Target, an anti-sigma factor antagonist from Pseudonocardia: MSSHPEPLHLDVGTEADGRPRVTVRGELSYITAPAVDEQLRALPGPGPGHGGADVVIDLAEVSFCDSSGLAALLSAHRRTSRRGGTVVLRSPQGPMRRILRLTGVEVLFEIEETHAADLDAAAGSQA

Starting binder, a nanobody (VHH) numbered sequentially along its chain: EVQLVESGGGVVQPGGSLRLSCVASRIIFSLRDMAWYRQTPGNQRDWLATILYDGVTFYADSVKGRFTVSRDNAKNTVYLQMNSLRPEDTALYYCRDTTFRYWGQGTLVTVSS

The predicted pose of the binder on its target:
């Protein structure tokens, strides 16, 4: 297999509570991070009926992340913070989860697992 | 986990001033962006002001020119200086680390004659 990067796919949606959501599929890397950053900048800002500028970034389908990808997430955090909002990172998997933990950057984000209650009901009691 | 404690609320007359404080713990405060909100009964919390980790500030139009947000990283504290207070500023005031969606108890500001 050549070192050909995976295509980036971005889907824009809305959470049931009205927060905008961007779903990222593929690699979040030096090559692809600018497109993610552009999409995040294009999301609607606060308005009537919004609880600030909170944003969900769904990372469940991200297969690779490097320092440029991480910088894009940090830029989104900083931009969202300007209006008092929170960036929620949903379901980071594999390499993404590892880089967030090892760099300590996870302390800047609210991390949400879509399957936390379903992964193991007994896991919640195991602690 | 972040702990935020708001204080400095009280009763003031219209036209008065008040300074709110929010002390943060269990974080590297110098790296955090902090915001102030307020809430009246039956309504959503309204964003008022943000101060970024590097001191850059942003304000809602409703308070621009009257409220000033500031930070003291040595004390892990963010402040909201409120001048020219009006009865409509009566609310429960909250600070927030923009990383999290948690809300504390807040500090009550009452502006009345």
């Amino acid at each position: 297999m050549s070192s050909h990067p995976e295509p980036l796919h971005l889907d824009v949606g809305t959470e049931a509570d009205g927060r905008p959501r961007v779903t990222v599929r593929g690699e979040l890397s030096y090559i692809t991070a600018p497109a993610v950053d552009e999409q995040l900048r294009a999301l609607p800002g606060p308005g009537p009926g919004h609880g600030g500028a909170d944003v969900v970034i769904d990372l469940a389908e991200v297969s690779f992340c490097d320092s440029s990808g991480l910088a894009a997430l940090l830029s989104a955090h900083r931009r969202t913070s300007r209006r008092g909002g929170t960036v929620v990172l949903r379901s980071p998997q594999g390499p993404m989860r590892r880089i967030l933990r090892l760099t300590g950057v996870e302390v800047l984000f609210e991390i949400e697992e879509t399957h936390a209650a379903d992964l193991d009901a007994a896991a919640g009691s195991q602690a | 986990e972040v702990q935020l404690v708001e204080s400095g609320g009280g009763v003031v007359q219209p036209g008065g001033s008040l300074r709110l404080s929010c002390v943060a713990s269990r974080i590297i405060f110098s790296l955090r962006d902090m915001a102030w909100y307020r809430q009246t009964p039956g309504n959503q919390r309204d964003w008022l002001a943000t101060i970024l980790y590097d001191g850059v500030t942003f304000y809602a139009d409703s308070v621009k020119g009257r409220f000033t947000v500031s930070r003291d990283n040595a004390k892990n504290t963010v402040y909201l200086q409120m001048n020219s207070l009006r009865p409509e500023d009566t609310a429960l005031y909250y600070c927030r680390d923009t990383t999290f969606r948690y809300w504390g108890q807040g500090t009550l500001v009452t502006v009345s004659s």

All structures and outcomes here were computed, and none came from a measurement of binding.

## Design 1: R32S

R32S shortened a CDR1 arginine that hydrogen-bonded to the backbone of target V107. The predicted consequence for complex formation was a large loss, so the starting binder remained the reference, the design to beat. No reliable pose emerged. Serine was probably too short to reach the backbone that arginine had held.

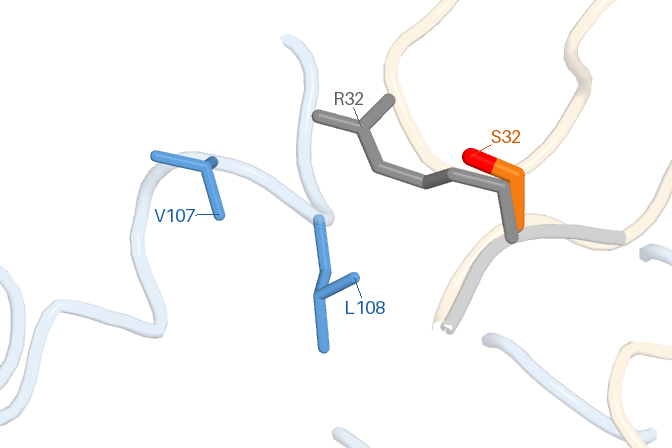
R32S overlaid on the reference pose near target V107 and L108, with the old side chain gray, the new one orange and target residues blue. Each close-up shows one of several predicted models, with close polar atoms joined by dashes; the text counts only contacts that most of the models share.

## Design 2: D33L

Binder D33, also in CDR1, hydrogen-bonded to target S81 and rested against it. When D33L was introduced, predicted binding weakened. The model could not place this variant with confidence. A purely hydrocarbon side chain may have been a poor neighbor for the serine hydroxyl.

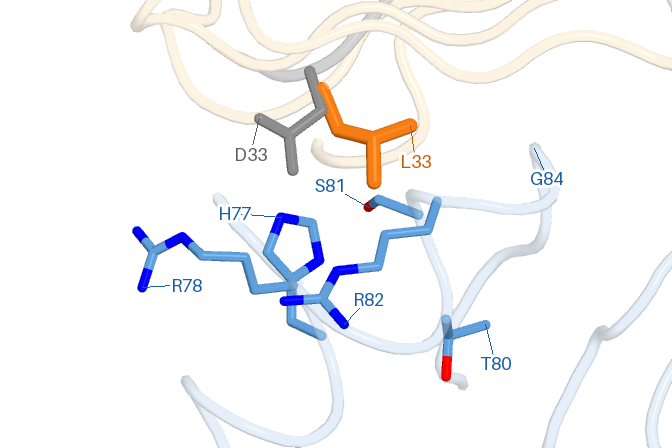
D33L overlaid on the reference pose beside target H77, R78, S81 and R82.

## Design 3: V56D

V56D put a negative charge at a CDR2 position with no consistent target contact. Compared with the reference, it produced tighter predicted binding and became the new reference. The aspartate had no consistent contact either, so direct interactions did not explain the gain. Longer-range attraction to the arginine-rich target helix facing CDR2 was one possibility.

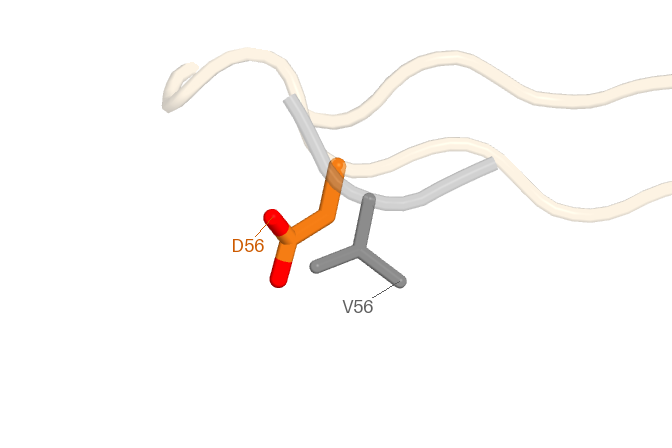
V56D, with no target residue near enough to be drawn.

## Design 4: L52F

Binder L52, in CDR2, lay against target R82. Given L52F on the V56D background, the model expected greatly diminished binding. It found no dependable pose. The rigid, larger ring may have fitted the helix surface less well than leucine.

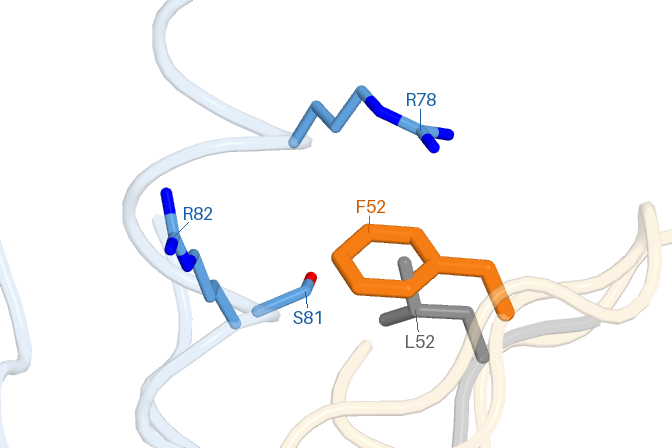
L52F with target R78, S81 and R82.

## Design 5: D33S

D33S placed a small, neutral side chain where binder D33 touched and hydrogen-bonded to target S81. Predicted affinity turned out lower.

The serine hydrogen-bonded to target H77 instead, and binder D54 and D56 gained salt bridges to target R78. However, binder Y37 lost a hydrogen bond to the backbone of target G52, and binder R101 lost its backbone bond to target E110. Giving up S81 and these more distant contacts apparently outweighed the gains.

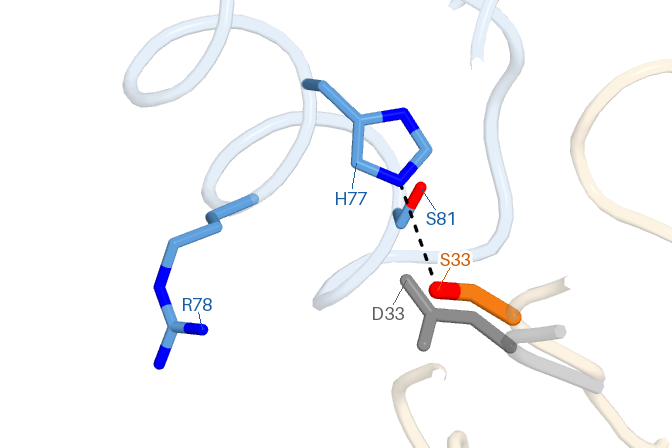
D33S with target H77, R78 and S81.

## Design 6: T99F

Binder T99, in CDR3, nestled against target L108 and F109. When the T99F variant was assessed, it was predicted to bind far less strongly than the reference. Its placement was uncertain. Although hydrophobic neighbors can suit phenylalanine, this spot probably lacked room for a ring.

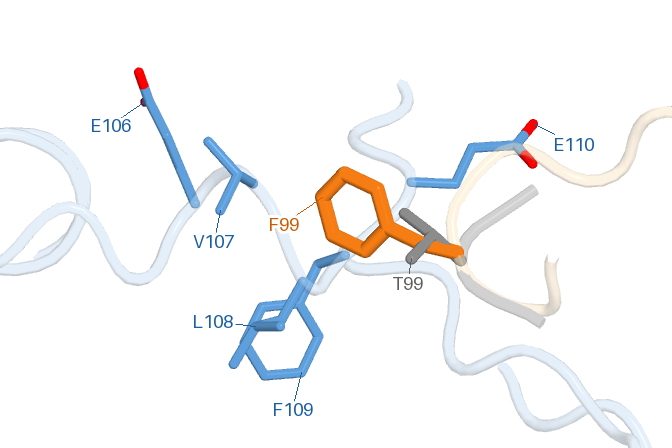
T99F overlaid on the reference pose near target V107, L108, F109 and E110.

## Design 7: R101P

Binder R101, in CDR3, formed salt bridges with target E110 and E112, bonded to E110 through its backbone, and lay against T86, V88 and E110. It also sat near the like-charged target R19. For R101P, the computed effect on complex formation was a large loss.

No convincing pose was found. Proline has neither a positive charge nor a backbone NH, and it restricts the chain's shape, so any of these changes could have undone the contact with the target strands.

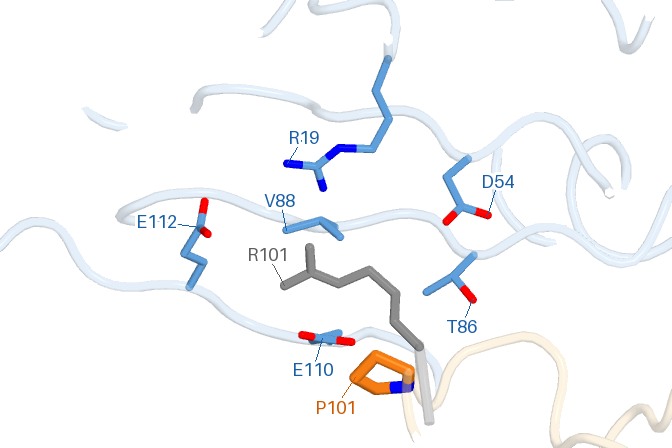
R101P overlaid on the reference pose among target R19, T86, V88, E110 and E112.

## Design 8: F58I

Binder F58, in CDR2, packed against target R82. With F58I introduced, modelled binding weakened sharply. The complex had no trustworthy pose. Isoleucine, branched close to the backbone, may have been awkward beside R82, offering neither a flat ring nor a polar group.

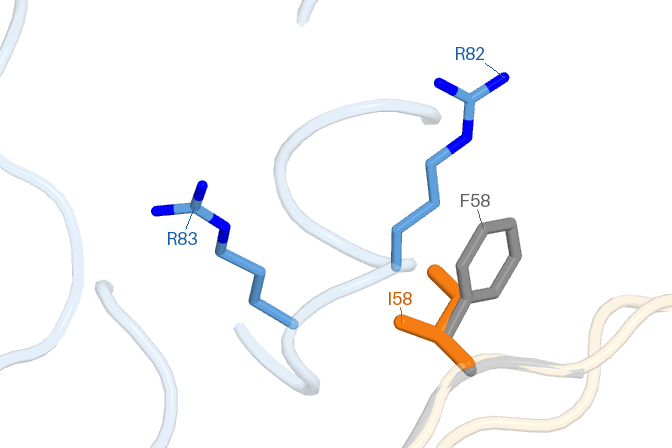
F58I overlaid on the reference pose beside target R82 and R83.

## Design 9: L52E

L52E replaced the binder leucine touching target R82 with an acid. Relative to the reference, it produced much looser predicted binding. The model did not settle on a pose. Despite the opposite charges, this position seemed to need nonpolar contact with the arginine's hydrocarbon stem.

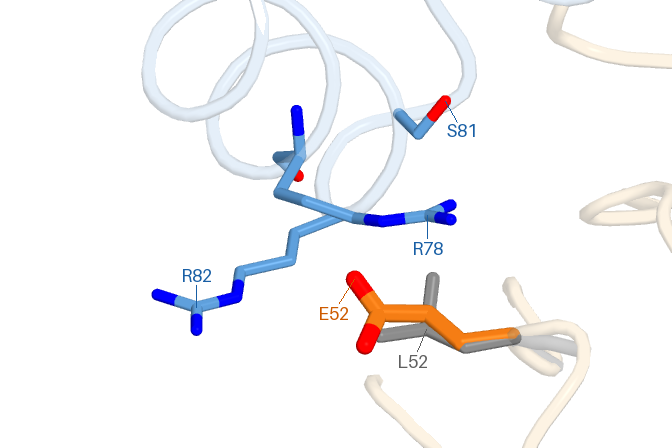
L52E overlaid on the reference pose near target R78, S81 and R82.

## Design 10: F100H

Binder F100, in CDR3, contacted the target only through a backbone hydrogen bond to T86. Given F100H, binding was expected to diminish.

Histidine kept that bond and added packing against target E110. Elsewhere, binder D33 lost its packing on target S81, binder T99 lost target F109, and binder Y37 lost its bond to the target G52 backbone. These scattered losses suggested that phenylalanine helped hold the loop in shape.

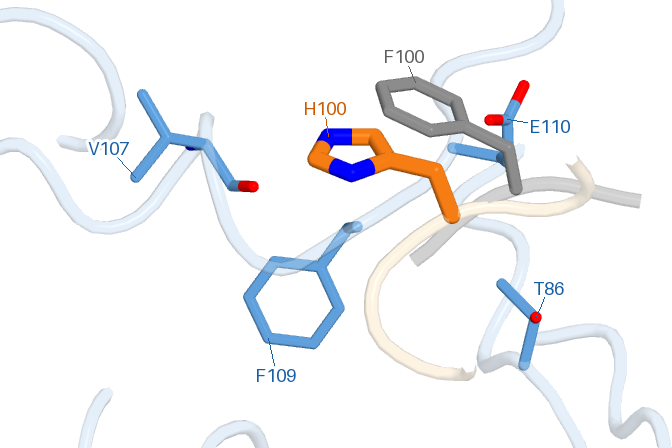
F100H with target T86, V107, F109 and E110.

## Design 11: F100L

F100L put a nonaromatic hydrophobe at the same binder position, whose backbone bonded to target T86. Computed affinity turned out far lower. No pose could be assigned with confidence. Since leucine fared worse than histidine, a flat ring, ideally phenylalanine's, probably supported CDR3 better than hydrophobicity alone.

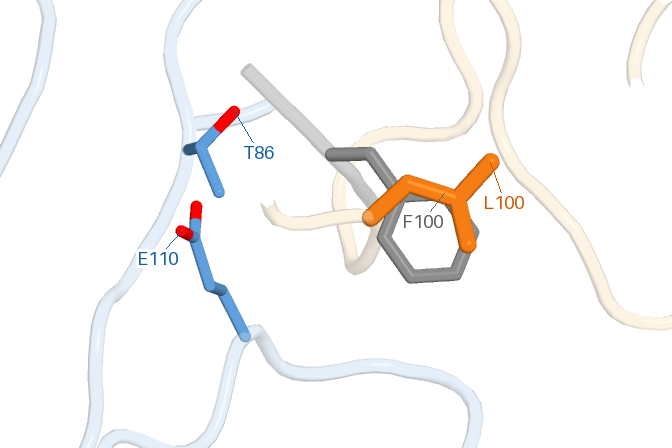
F100L with target T86 and E110.

## Design 12: F58S

F58S exchanged the binder ring lying against target R82 for a small hydroxyl side chain. On assessment, the variant was predicted to bind more strongly than the reference and replaced it, carrying V56D along.

Serine still touched R82 and also hydrogen-bonded to its backbone. Binder W47 gained packing on target G84, while binder L52 packed against target R78 and binder D54 formed a salt bridge with it. Binder F100 lost its backbone bond to target T86. A small hydrogen-bond donor, unlike phenylalanine or isoleucine, probably let CDR2 settle closer to the helix.

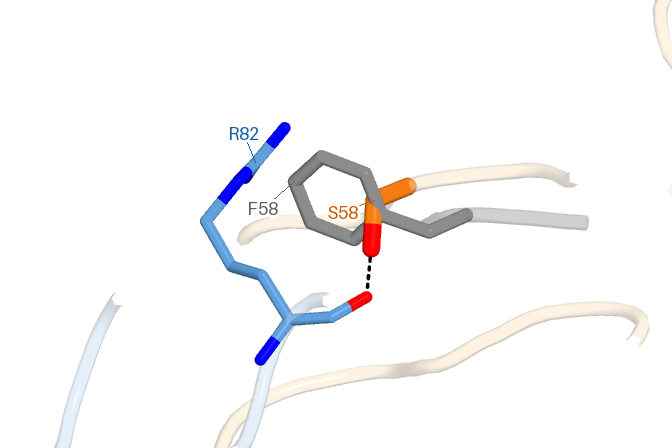
F58S beside target R82.

## Design 13: L52F

L52F was tried again, now with V56D and F58S present and binder L52 touching target R78, S81 and R82. The predicted result for complex formation was a loss.

This time the complex had a defined pose, and phenylalanine touched the same residues, but binder T50 lost its packing against target R82. The extra bulk seemed to disturb a neighbor without adding a partner. The penalty was milder than before, showing that a substitution's cost depended on its background.

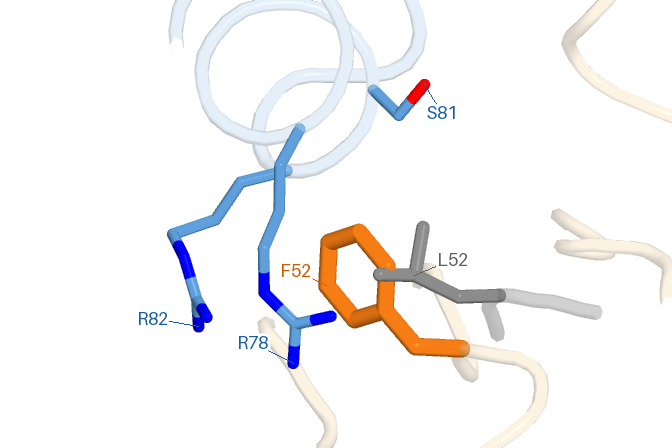
L52F on the F58S background, with target R78, S81 and R82.

## Design 14: L52N

L52N put a polar amide in place of the binder leucine spanning target R78, S81 and R82. Once it was introduced, predicted binding weakened greatly.

Asparagine only grazed R82. Binder D54 and D56 lost their salt bridges to target R78, and binder D33 lost a hydrogen bond to target H77, although binder F100 regained its backbone bond to target T86. Leucine's nonpolar packing probably positioned the surrounding polar contacts, consistent with the result for glutamate.

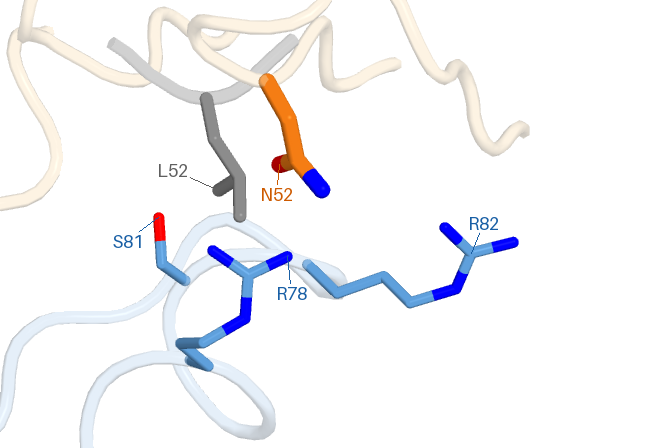
L52N with target R78, S81 and R82.

## Design 15: D33H

In the reference, binder D33 hydrogen-bonded to target H77 and S81 and packed against S81. By comparison, D33H produced tighter predicted binding, and it was carried forward with V56D and F58S.

Histidine packed against both H77 and S81 without the aspartate's hydrogen bonds. Binder T50 lost its bond to the target G84 backbone, binder L52 lost contact with S81, and binder R96 lost its salt bridge to target D54. The contacts alone therefore did not explain the gain. A flat, polar ring may have covered this patch better than serine or aspartate while suiting its polarity better than leucine.

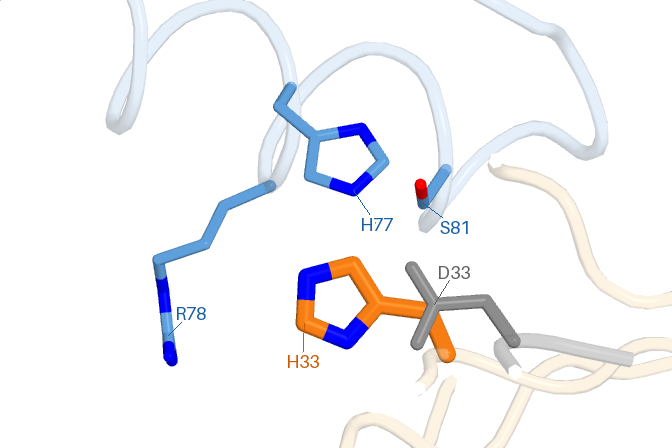
D33H with target H77, R78 and S81.

## Design 16: A35L

Binder A35, at the end of CDR1, had no persistent target contact. Given A35L, the model expected diminished binding.

Leucine reached target G84, and binder T98 gained contact with target H77. However, binder Y37 lost its packing on G84, and binder R96 lost hydrogen bonds to the G84 backbone and to target T86. The larger side chain probably crowded out residues that already held this target loop.

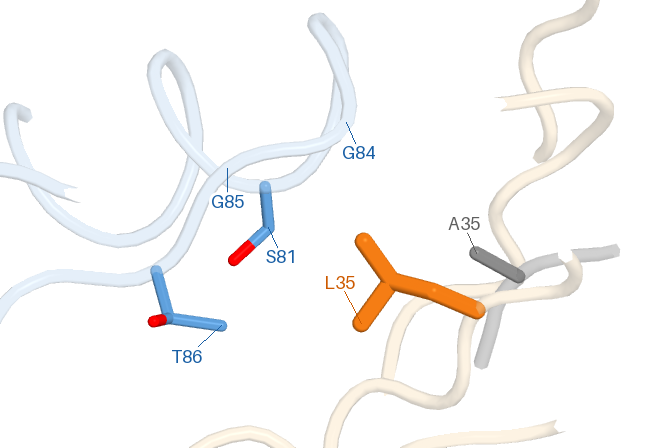
A35L with target S81, G84, G85 and T86.

## Design 17: T57S

T57S removed a methyl group from a CDR2 residue whose backbone hydrogen-bonded to target R82. Predicted affinity turned out essentially unchanged, and the reference kept its threonine. Serine made the same backbone bond, so the methyl group apparently mattered little.

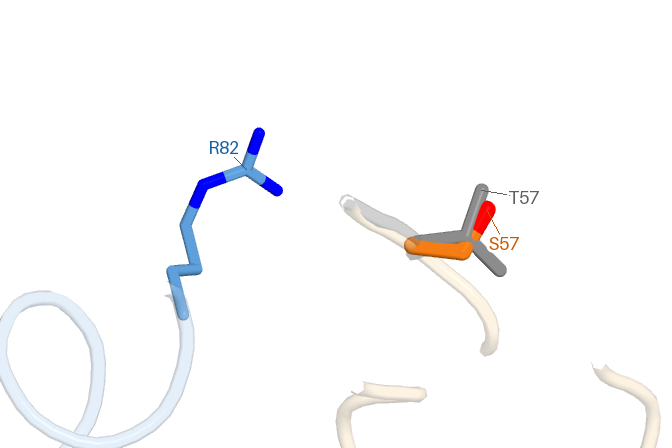
T57S beside target R82.

## Design 18: T50Y

Binder T50, in CDR2, hydrogen-bonded to the backbone of target S81 and packed against S81 and R82. The T50Y variant was predicted to bind far less strongly than the reference. No credible pose emerged. Tyrosine retained a hydroxyl, but on a ring probably too large for this close approach to the helix.

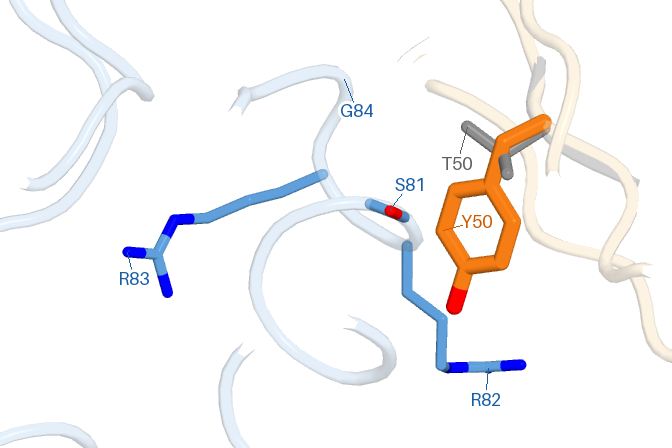
T50Y overlaid on the reference pose near target S81, R82, R83 and G84.

## What the predictions favored

The best design combined D33H, V56D and F58S. It had a confidently modelled interface and was predicted to bind far better than the starting binder.

Final sequence: EVQLVESGGGVVQPGGSLRLSCVASRIIFSLRHMAWYRQTPGNQRDWLATILYDGDTSYADSVKGRFTVSRDNAKNTVYLQMNSLRPEDTALYYCRDTTFRYWGQGTLVTVSS

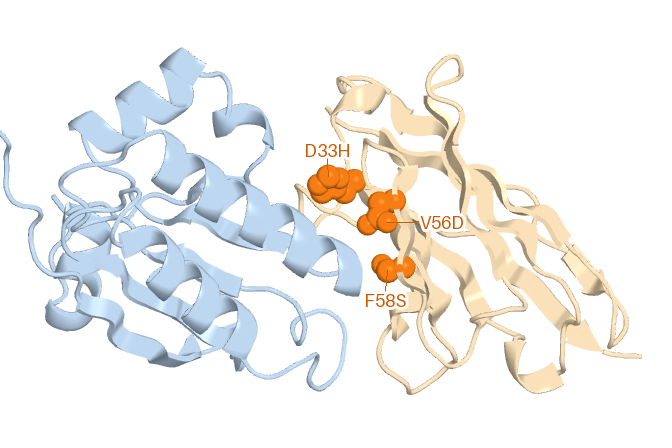
The final complex, with the target pale blue, the binder pale orange and the side chains that differ from the start as orange spheres.

The predictions favored a close fit around the target helix from H77 to R83. On the binder, that meant a polar ring at position 33 against target H77 and S81, leucine at 52 against R78 and R82, and small hydroxyl side chains at 50 and 58 to bond to the helix backbone. Acids suited binder positions 54 and 56: in the final model, both paired with target R78, and D56 also paired with R82.

Beyond the helix, binder Y37, W47 and R96 held target G84, with room left by a small residue at 35. The predictions also favored keeping binder R32 for the target V107 backbone, compact T99 against target L108 and F109, F100 as a likely loop support, and R101 opposite target E110.

They disfavored added bulk at binder positions 35, 50, 52 and 99, polar residues at 52, isoleucine at 58, leucine at 33 or 100, serine at 32 or 33, and proline at 101. A new contact was no guarantee of a predicted gain, especially when it displaced contacts already in place.